# Substitutions in a minibinder against a Sphingobacteriaceae cold-shock domain protein

The starting design was an 88-residue helical minibinder, modelled with its third and fourth helices lying across the strands and loops of a cold-shock domain (CSD) protein from Sphingobacteriaceae.

Target sequence: MYTGVIKWYNPIRGFGFIAPDGGKEMVYADNQKLIGIYRRSLVVGTKVRFDLEQGQVGCQATNIVVLNMGFD

Starting binder: SMEKYLELFKSFDEHKLDEFLKKFEEILKEVEVKDIKEAEKELIKFMRRVANMADERKDSDPELSKRLLQLLTDLIPIFNRVVAEKLQ

A model of the two together, with the target as the first chain:
Amino acid sequence: MYTGVIKWYNPIRGFGFIAPDGGKEMVYADNQKLIGIYRRSLVVGTKVRFDLEQGQVGCQATNIVVLNMGFD
Amino acid sequence: SMEKYLELFKSFDEHKLDEFLKKFEEILKEVEVKDIKEAEKELIKFMRRVANMADERKDSDPELSKRLLQLLTDLIPIFNRVVAEKLQ
């Protein structure tokens, strides 16, 4: 179980990169691995929770859940 | 060819981003249809490297960090356009 922040996301291709809390390398995030409400406009700065697994492009996030969108 | 494509990523120079985008489009046009899925996987691996580079520079050179993230955004429409043309 990990947490991190979206650093880059492209809604057209449906993927991006998460900067994990704790300073680890960027983690690939595919939109098909998002759980719950999926938003095409996920914004740089969105906080997420996720699991790590090994995928075809290296380490990638799975079971991705958006944590509080930061709107207030 | 895939060899030129991979060499392009290997020789990446963060100070020549416009030149890189131009070469990326030219070299991607030479990649064969049968290799498109591999080319996409390698592009994503390269983009992960660039995202790491941007994060490493976010405090020391924030303008370069922003330009590196913009490169990721600029790569996607080029990839999509060239691949779409190959599949027509």

All structures and binding effects described here were computed rather than measured.

Binder residues I44, M47, A51, L72 and I76 covered an aromatic patch formed by the target's W8, F15, F17 and Y28. Around it, the binder's polar side chains met target residues such as R13, E25 and Q56. Each trial was built on, and compared with, the best design so far, called the parent sequence.

## Trial 1: I76R

With I76R present, the binder's hold on the target was predicted to loosen sharply. In helix 4, I76 had nestled among the target's W8, N10, R13 and F15. The variant could not be placed reliably, but arginine probably spoiled that packing while bringing a positive charge close to target R13. Isoleucine stayed.

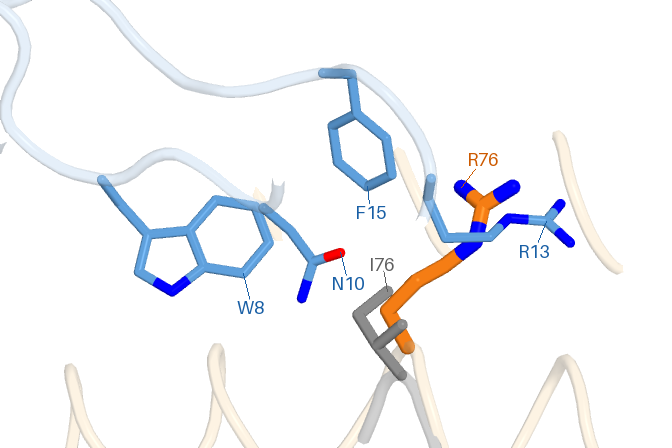
I76R laid onto the parent's pose, with the old side chain gray, the new one orange, and target W8, N10, R13 and F15 blue. These views use one predicted model apiece and draw its polar contacts as dashes; the text goes by what most predictions agree on, which may be fewer bonds.

## Trial 2: A51I and T73V

The A51I and T73V double mutant was classed by the prediction as strongly affinity-reducing. A51, in helix 3, had rested against target F17 and M26, while T73, in helix 4, had hydrogen-bonded to target W8. No dependable pose emerged. Crowding by isoleucine or loss of the threonine hydroxyl could each have been responsible, and both substitutions were dropped.

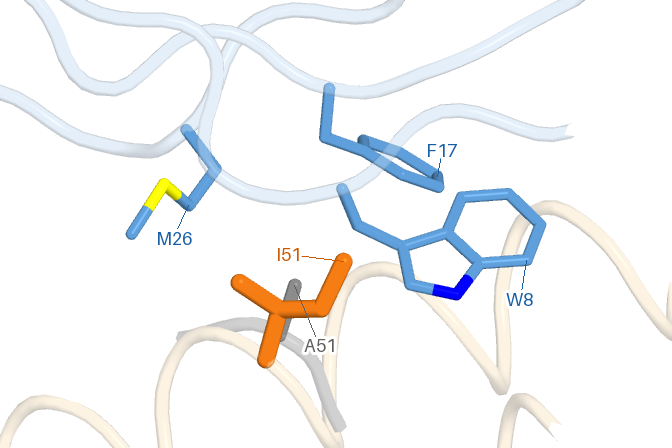
A51I with target W8, F17 and M26.

## Trial 3: R48F

The model's output for R48F was impaired binding. From helix 3, R48 had lain against target F17, formed a salt bridge with E25 and hydrogen-bonded to the backbone of M26 and C59. The variant's placement was uncertain, but a phenyl ring can make none of those polar bonds, which plausibly explained the loss. Arginine was retained.

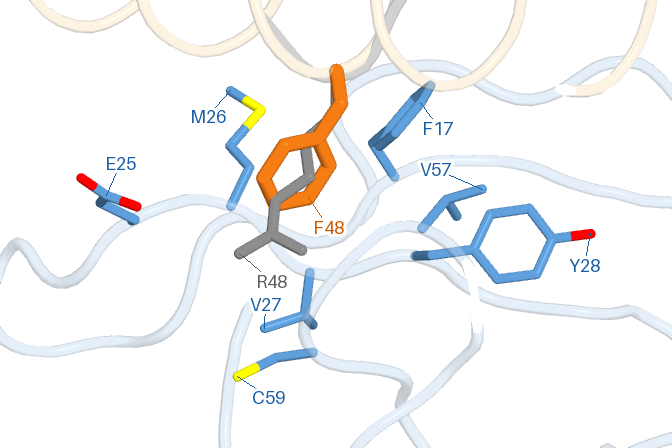
R48F with target F17, E25, M26, V27, Y28, V57 and C59.

## Trial 4: A51Q and L69F

As for A51Q with L69F, predicted binding suffered badly. A51 had sat against target F17 and M26, whereas L69, in helix 4, had only grazed target K7 and W8. Glutamine may have been too large and polar for the alanine's place, although without a trustworthy pose or separate variants, L69F could not be cleared. Neither was kept.

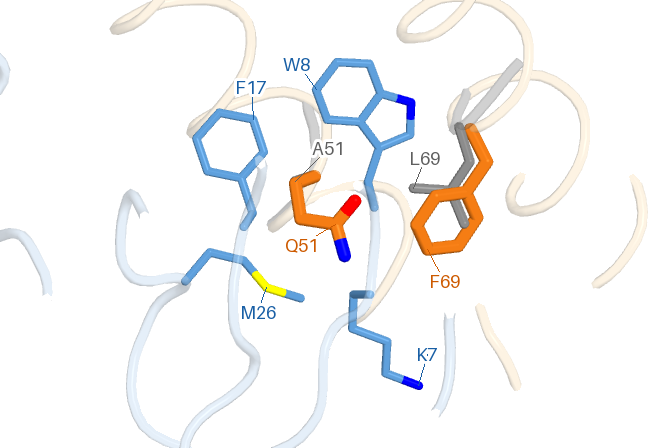
A51Q and L69F laid onto the parent's pose, with target K7, W8, F17 and M26.

## Trial 5: I76L

Where I76L was made, computed affinity was roughly preserved. Leucine touched the same target residues as isoleucine (W8, N10, R13 and F15), though binder F79 lost its contact with target R13. Taken with trial 1, this suggested that the site needed an aliphatic side chain but cared little about its branching. The parent sequence kept I76.

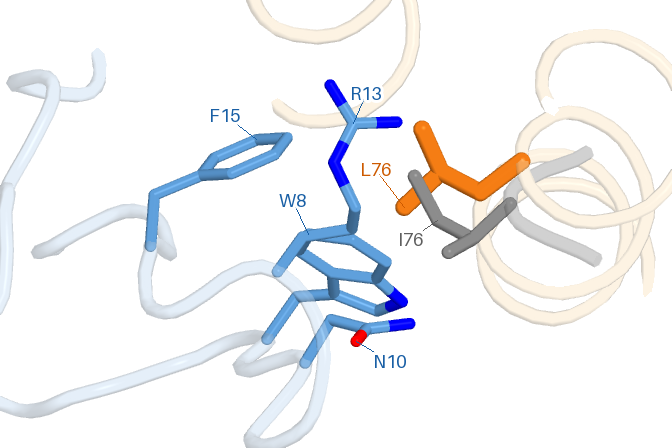
I76L with target W8, N10, R13 and F15.

## Trial 6: D55E

As a variant of the parent sequence, D55E was predicted to be a stronger binder. D55, in helix 3, had leaned on target M26. Glutamate kept that contact and added a salt bridge to target K7, presumably because its extra methylene brought the carboxylate within reach. Binder F79 again lost touch with target R13. D55E was carried forward.

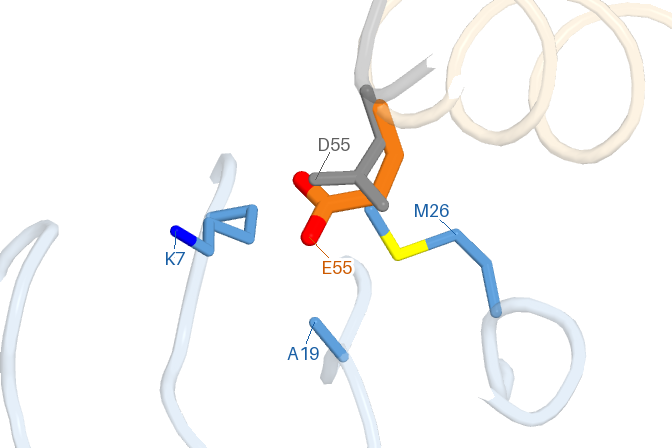
D55E with target K7, A19 and M26.

## Trial 7: K41I and T73D

With K41I and T73D both present, the binder's modelled hold tightened. In helix 3, the hydrogen bond from K41 to target Q56 gave way to isoleucine packing against the same residue. In helix 4, D73 kept the hydrogen bond to target W8, and its carboxylate may have been a better acceptor for the indole NH. Neither substitution could be credited alone, and both joined the parent sequence.

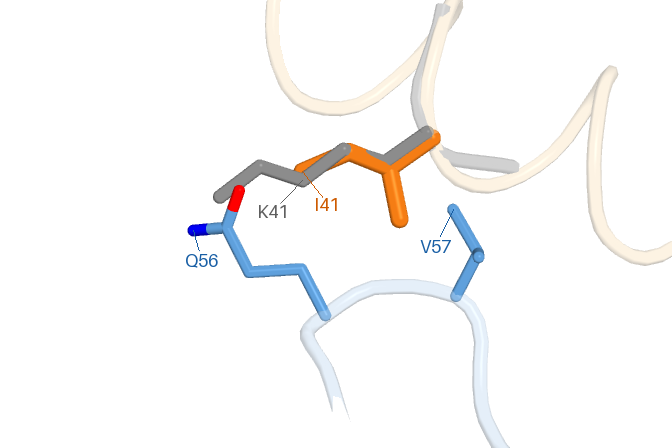
K41I with target Q56 and V57.

## Trial 8: L72V

The prediction put L72V in the strongly affinity-reducing class. L72, in helix 4, had spanned target W8 and F17, while the shorter valine reached only W8. That probably left a gap over the aromatic patch, and valine's lower helix propensity may have added to the cost. Leucine remained.

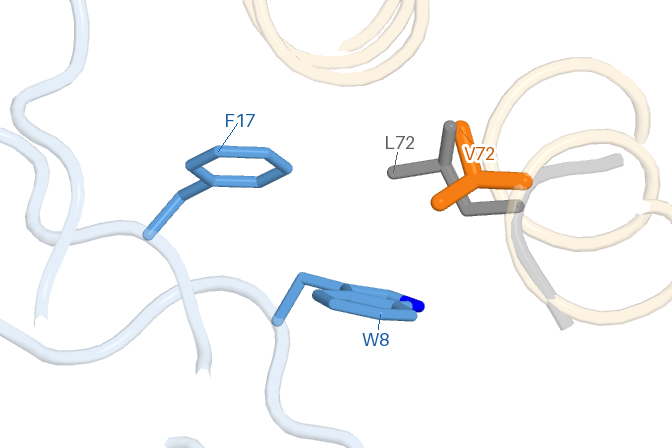
L72V with target W8 and F17.

## Trial 9: K58R

For K58R, the model returned essentially unaltered binding. Lysine and arginine both put a positive charge from helix 3 near the target's K7, so any repulsion presumably persisted. Elsewhere, binder I76 lost its contact with target W8, at no evident net cost. The substitution was not adopted.

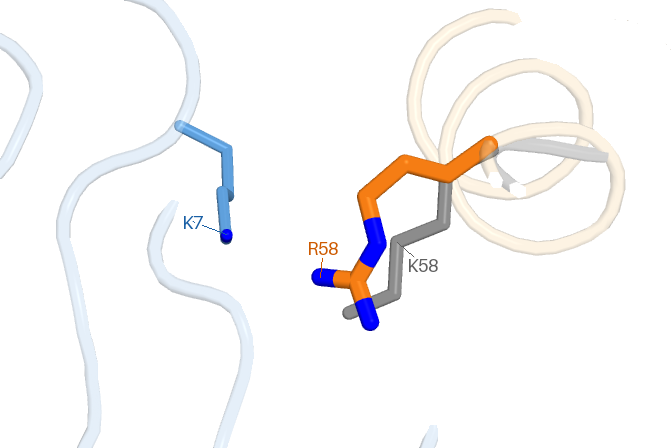
K58R with target K7.

## Trial 10: R48K

In the case of R48K, predicted binding was largely unaffected. In this parent sequence, R48 lay against target F17 and M26 and hydrogen-bonded to the backbone of C59. Lysine did the same and also bonded to the backbone of target V57. Unlike phenylalanine, it offered a flexible stem ending in a positively charged hydrogen-bond donor, which appeared to be enough. R48 stayed.

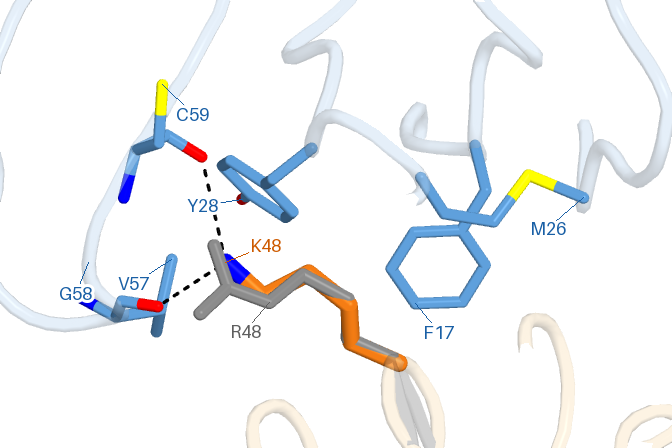
R48K with target F17, M26, Y28, V57, G58 and C59.

## Trial 11: A51F

Where A51F was made, computed affinity fell steeply. The alanine methyl had fitted against target F17 and M26, and the variant gave no reliable binding geometry. This trial changed position 51 alone, and it agreed with the paired substitutions in trials 2 and 4: helix 3 probably passed too close to the target here to admit a bulky side chain. Alanine was kept.

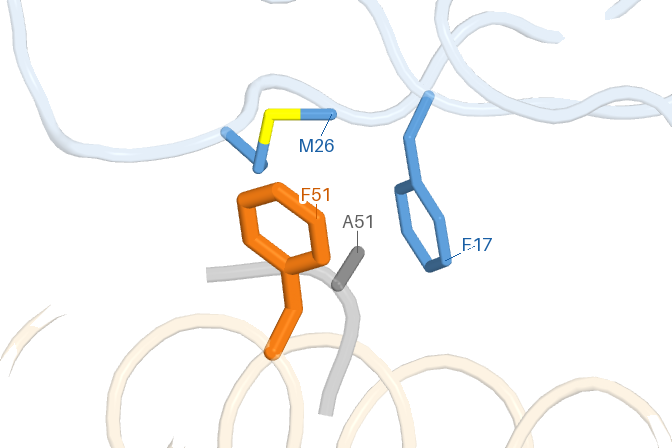
A51F with target F17 and M26.

## Trial 12: E40D

Compared with the parent sequence, E40D was a stronger binder in the model. Both acids formed a salt bridge from helix 3 to R13 in a target loop, while binder N80 lost its hydrogen bond to that arginine. The shorter aspartate may have held R13 in a more favorable position, but the contacts alone did not explain the gain. E40D was carried forward.

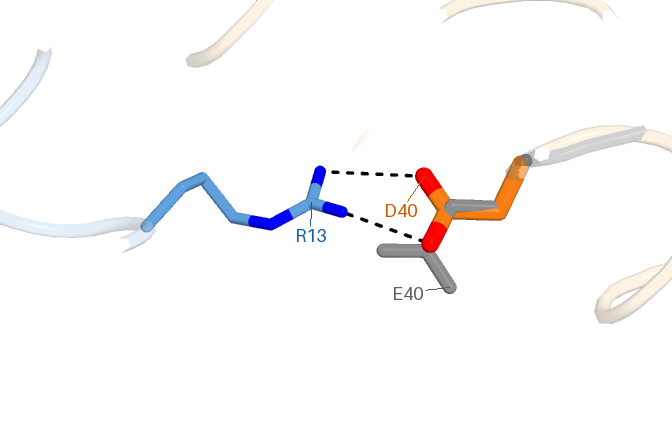
E40D with target R13.

## Trial 13: K58R and L72F

Once K58R and L72F were both present, the predicted hold loosened greatly. R58 remained near the like charge of target K7, and F72 touched target W8 and F17 as leucine had. However, binder R48 lost its bond to the backbone of target C59, and binder I76 lost contact with target N10.

Since K58R alone had been neutral in an earlier parent sequence, L72F was the likelier cause, perhaps because its ring pushed neighboring contacts apart. Neither substitution was retained.

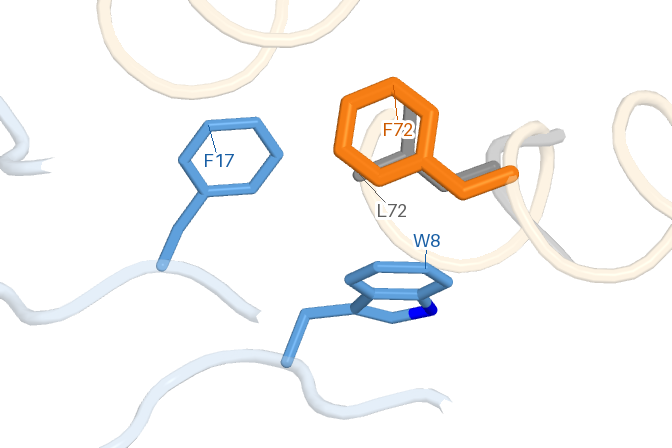
L72F with target W8 and F17.

## Trial 14: D73L

When it came to D73L, modelled binding suffered heavily. Leucine lay against target W8 but could not make the aspartate's hydrogen bond to it. A new bond from the backbone of binder L69 to W8 apparently did not compensate, suggesting that the tryptophan was better served by a polar partner at position 73. Aspartate stayed.

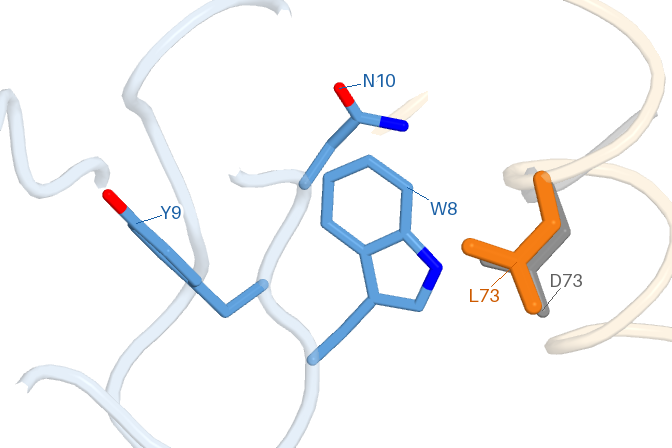
D73L with target W8, Y9 and N10.

## Trial 15: N80T

The model reported about the same binding for N80T. By this stage N80, in helix 4, only brushed target I12 and R13, and threonine made no consistent contact with the target. There was probably little to lose at this edge of the interface. The parent sequence was left as it was.

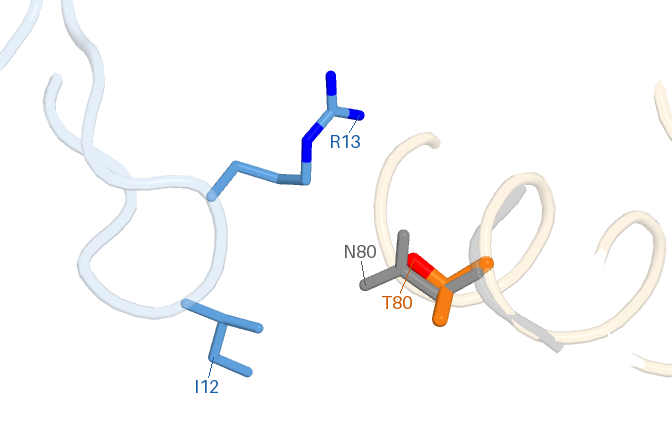
N80T with target I12 and R13.

## Trial 16: D73I

As for D73I, predicted binding was far weaker. The aspartate's hydrogen bond to target W8 disappeared, and isoleucine scarcely reached the ring. Leucine had packed there and also fared badly, so the missing polar group seemed a better explanation than side-chain shape. D73 was retained.

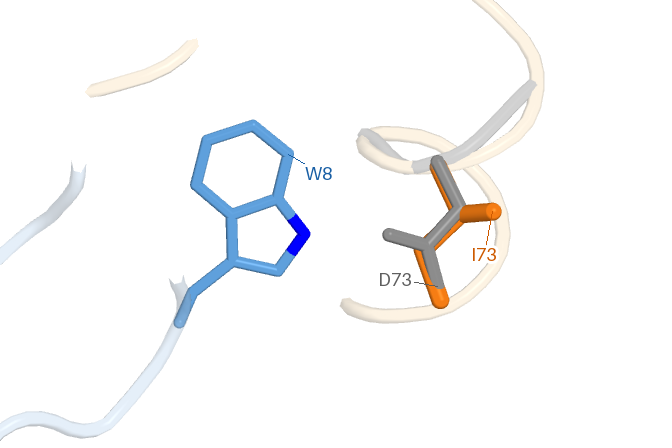
D73I with target W8.

## The final design and what this target wants

The best design carried E40D, K41I, D55E and T73D. It was predicted to bind far better than the starting design, with a confidently modelled interface.

Final binder: SMEKYLELFKSFDEHKLDEFLKKFEEILKEVEVKDIKEADIELIKFMRRVANMAEERKDSDPELSKRLLQLLDDLIPIFNRVVAEKLQ

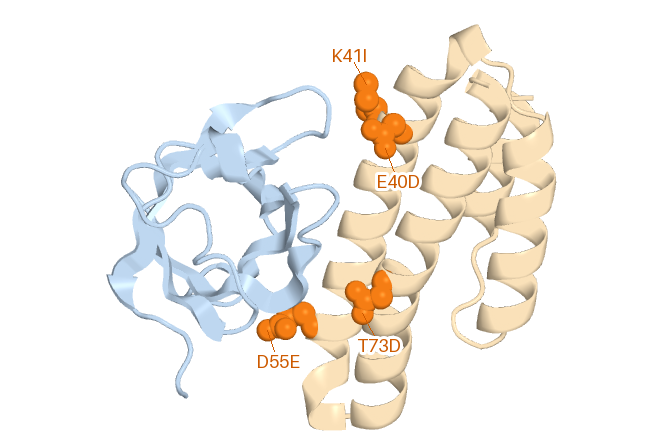
The final complex, with the target pale blue, the binder pale orange and the side chains that differ from the start as orange spheres.

The predictions favored a closely fitted hydrophobic center over the target's W8, F15 and F17. At binder position 51 that meant alanine, and at 72 leucine, with both smaller and larger replacements at 72 appearing in much poorer variants. Position 76 accepted isoleucine or leucine. Binder I44 and M47 also covered this patch, but were never varied.

Around the center, the predictions favored a hydrogen-bond acceptor at binder position 73 for target W8, aspartate at 40 for target R13, and arginine or lysine at 48 to reach the target backbone. Glutamate was preferred to aspartate at 55, although its salt bridge to target K7 was absent from the final model, leaving only the M26 contact. Isoleucine at 41 was supported only together with T73D, and the substitutions tried at 58 and 80 made little difference on their own.

The changes to avoid, by these predictions, were bulk at 51, a change of size at 72, a nonpolar side chain at 73, an aromatic ring at 48 and arginine at 76.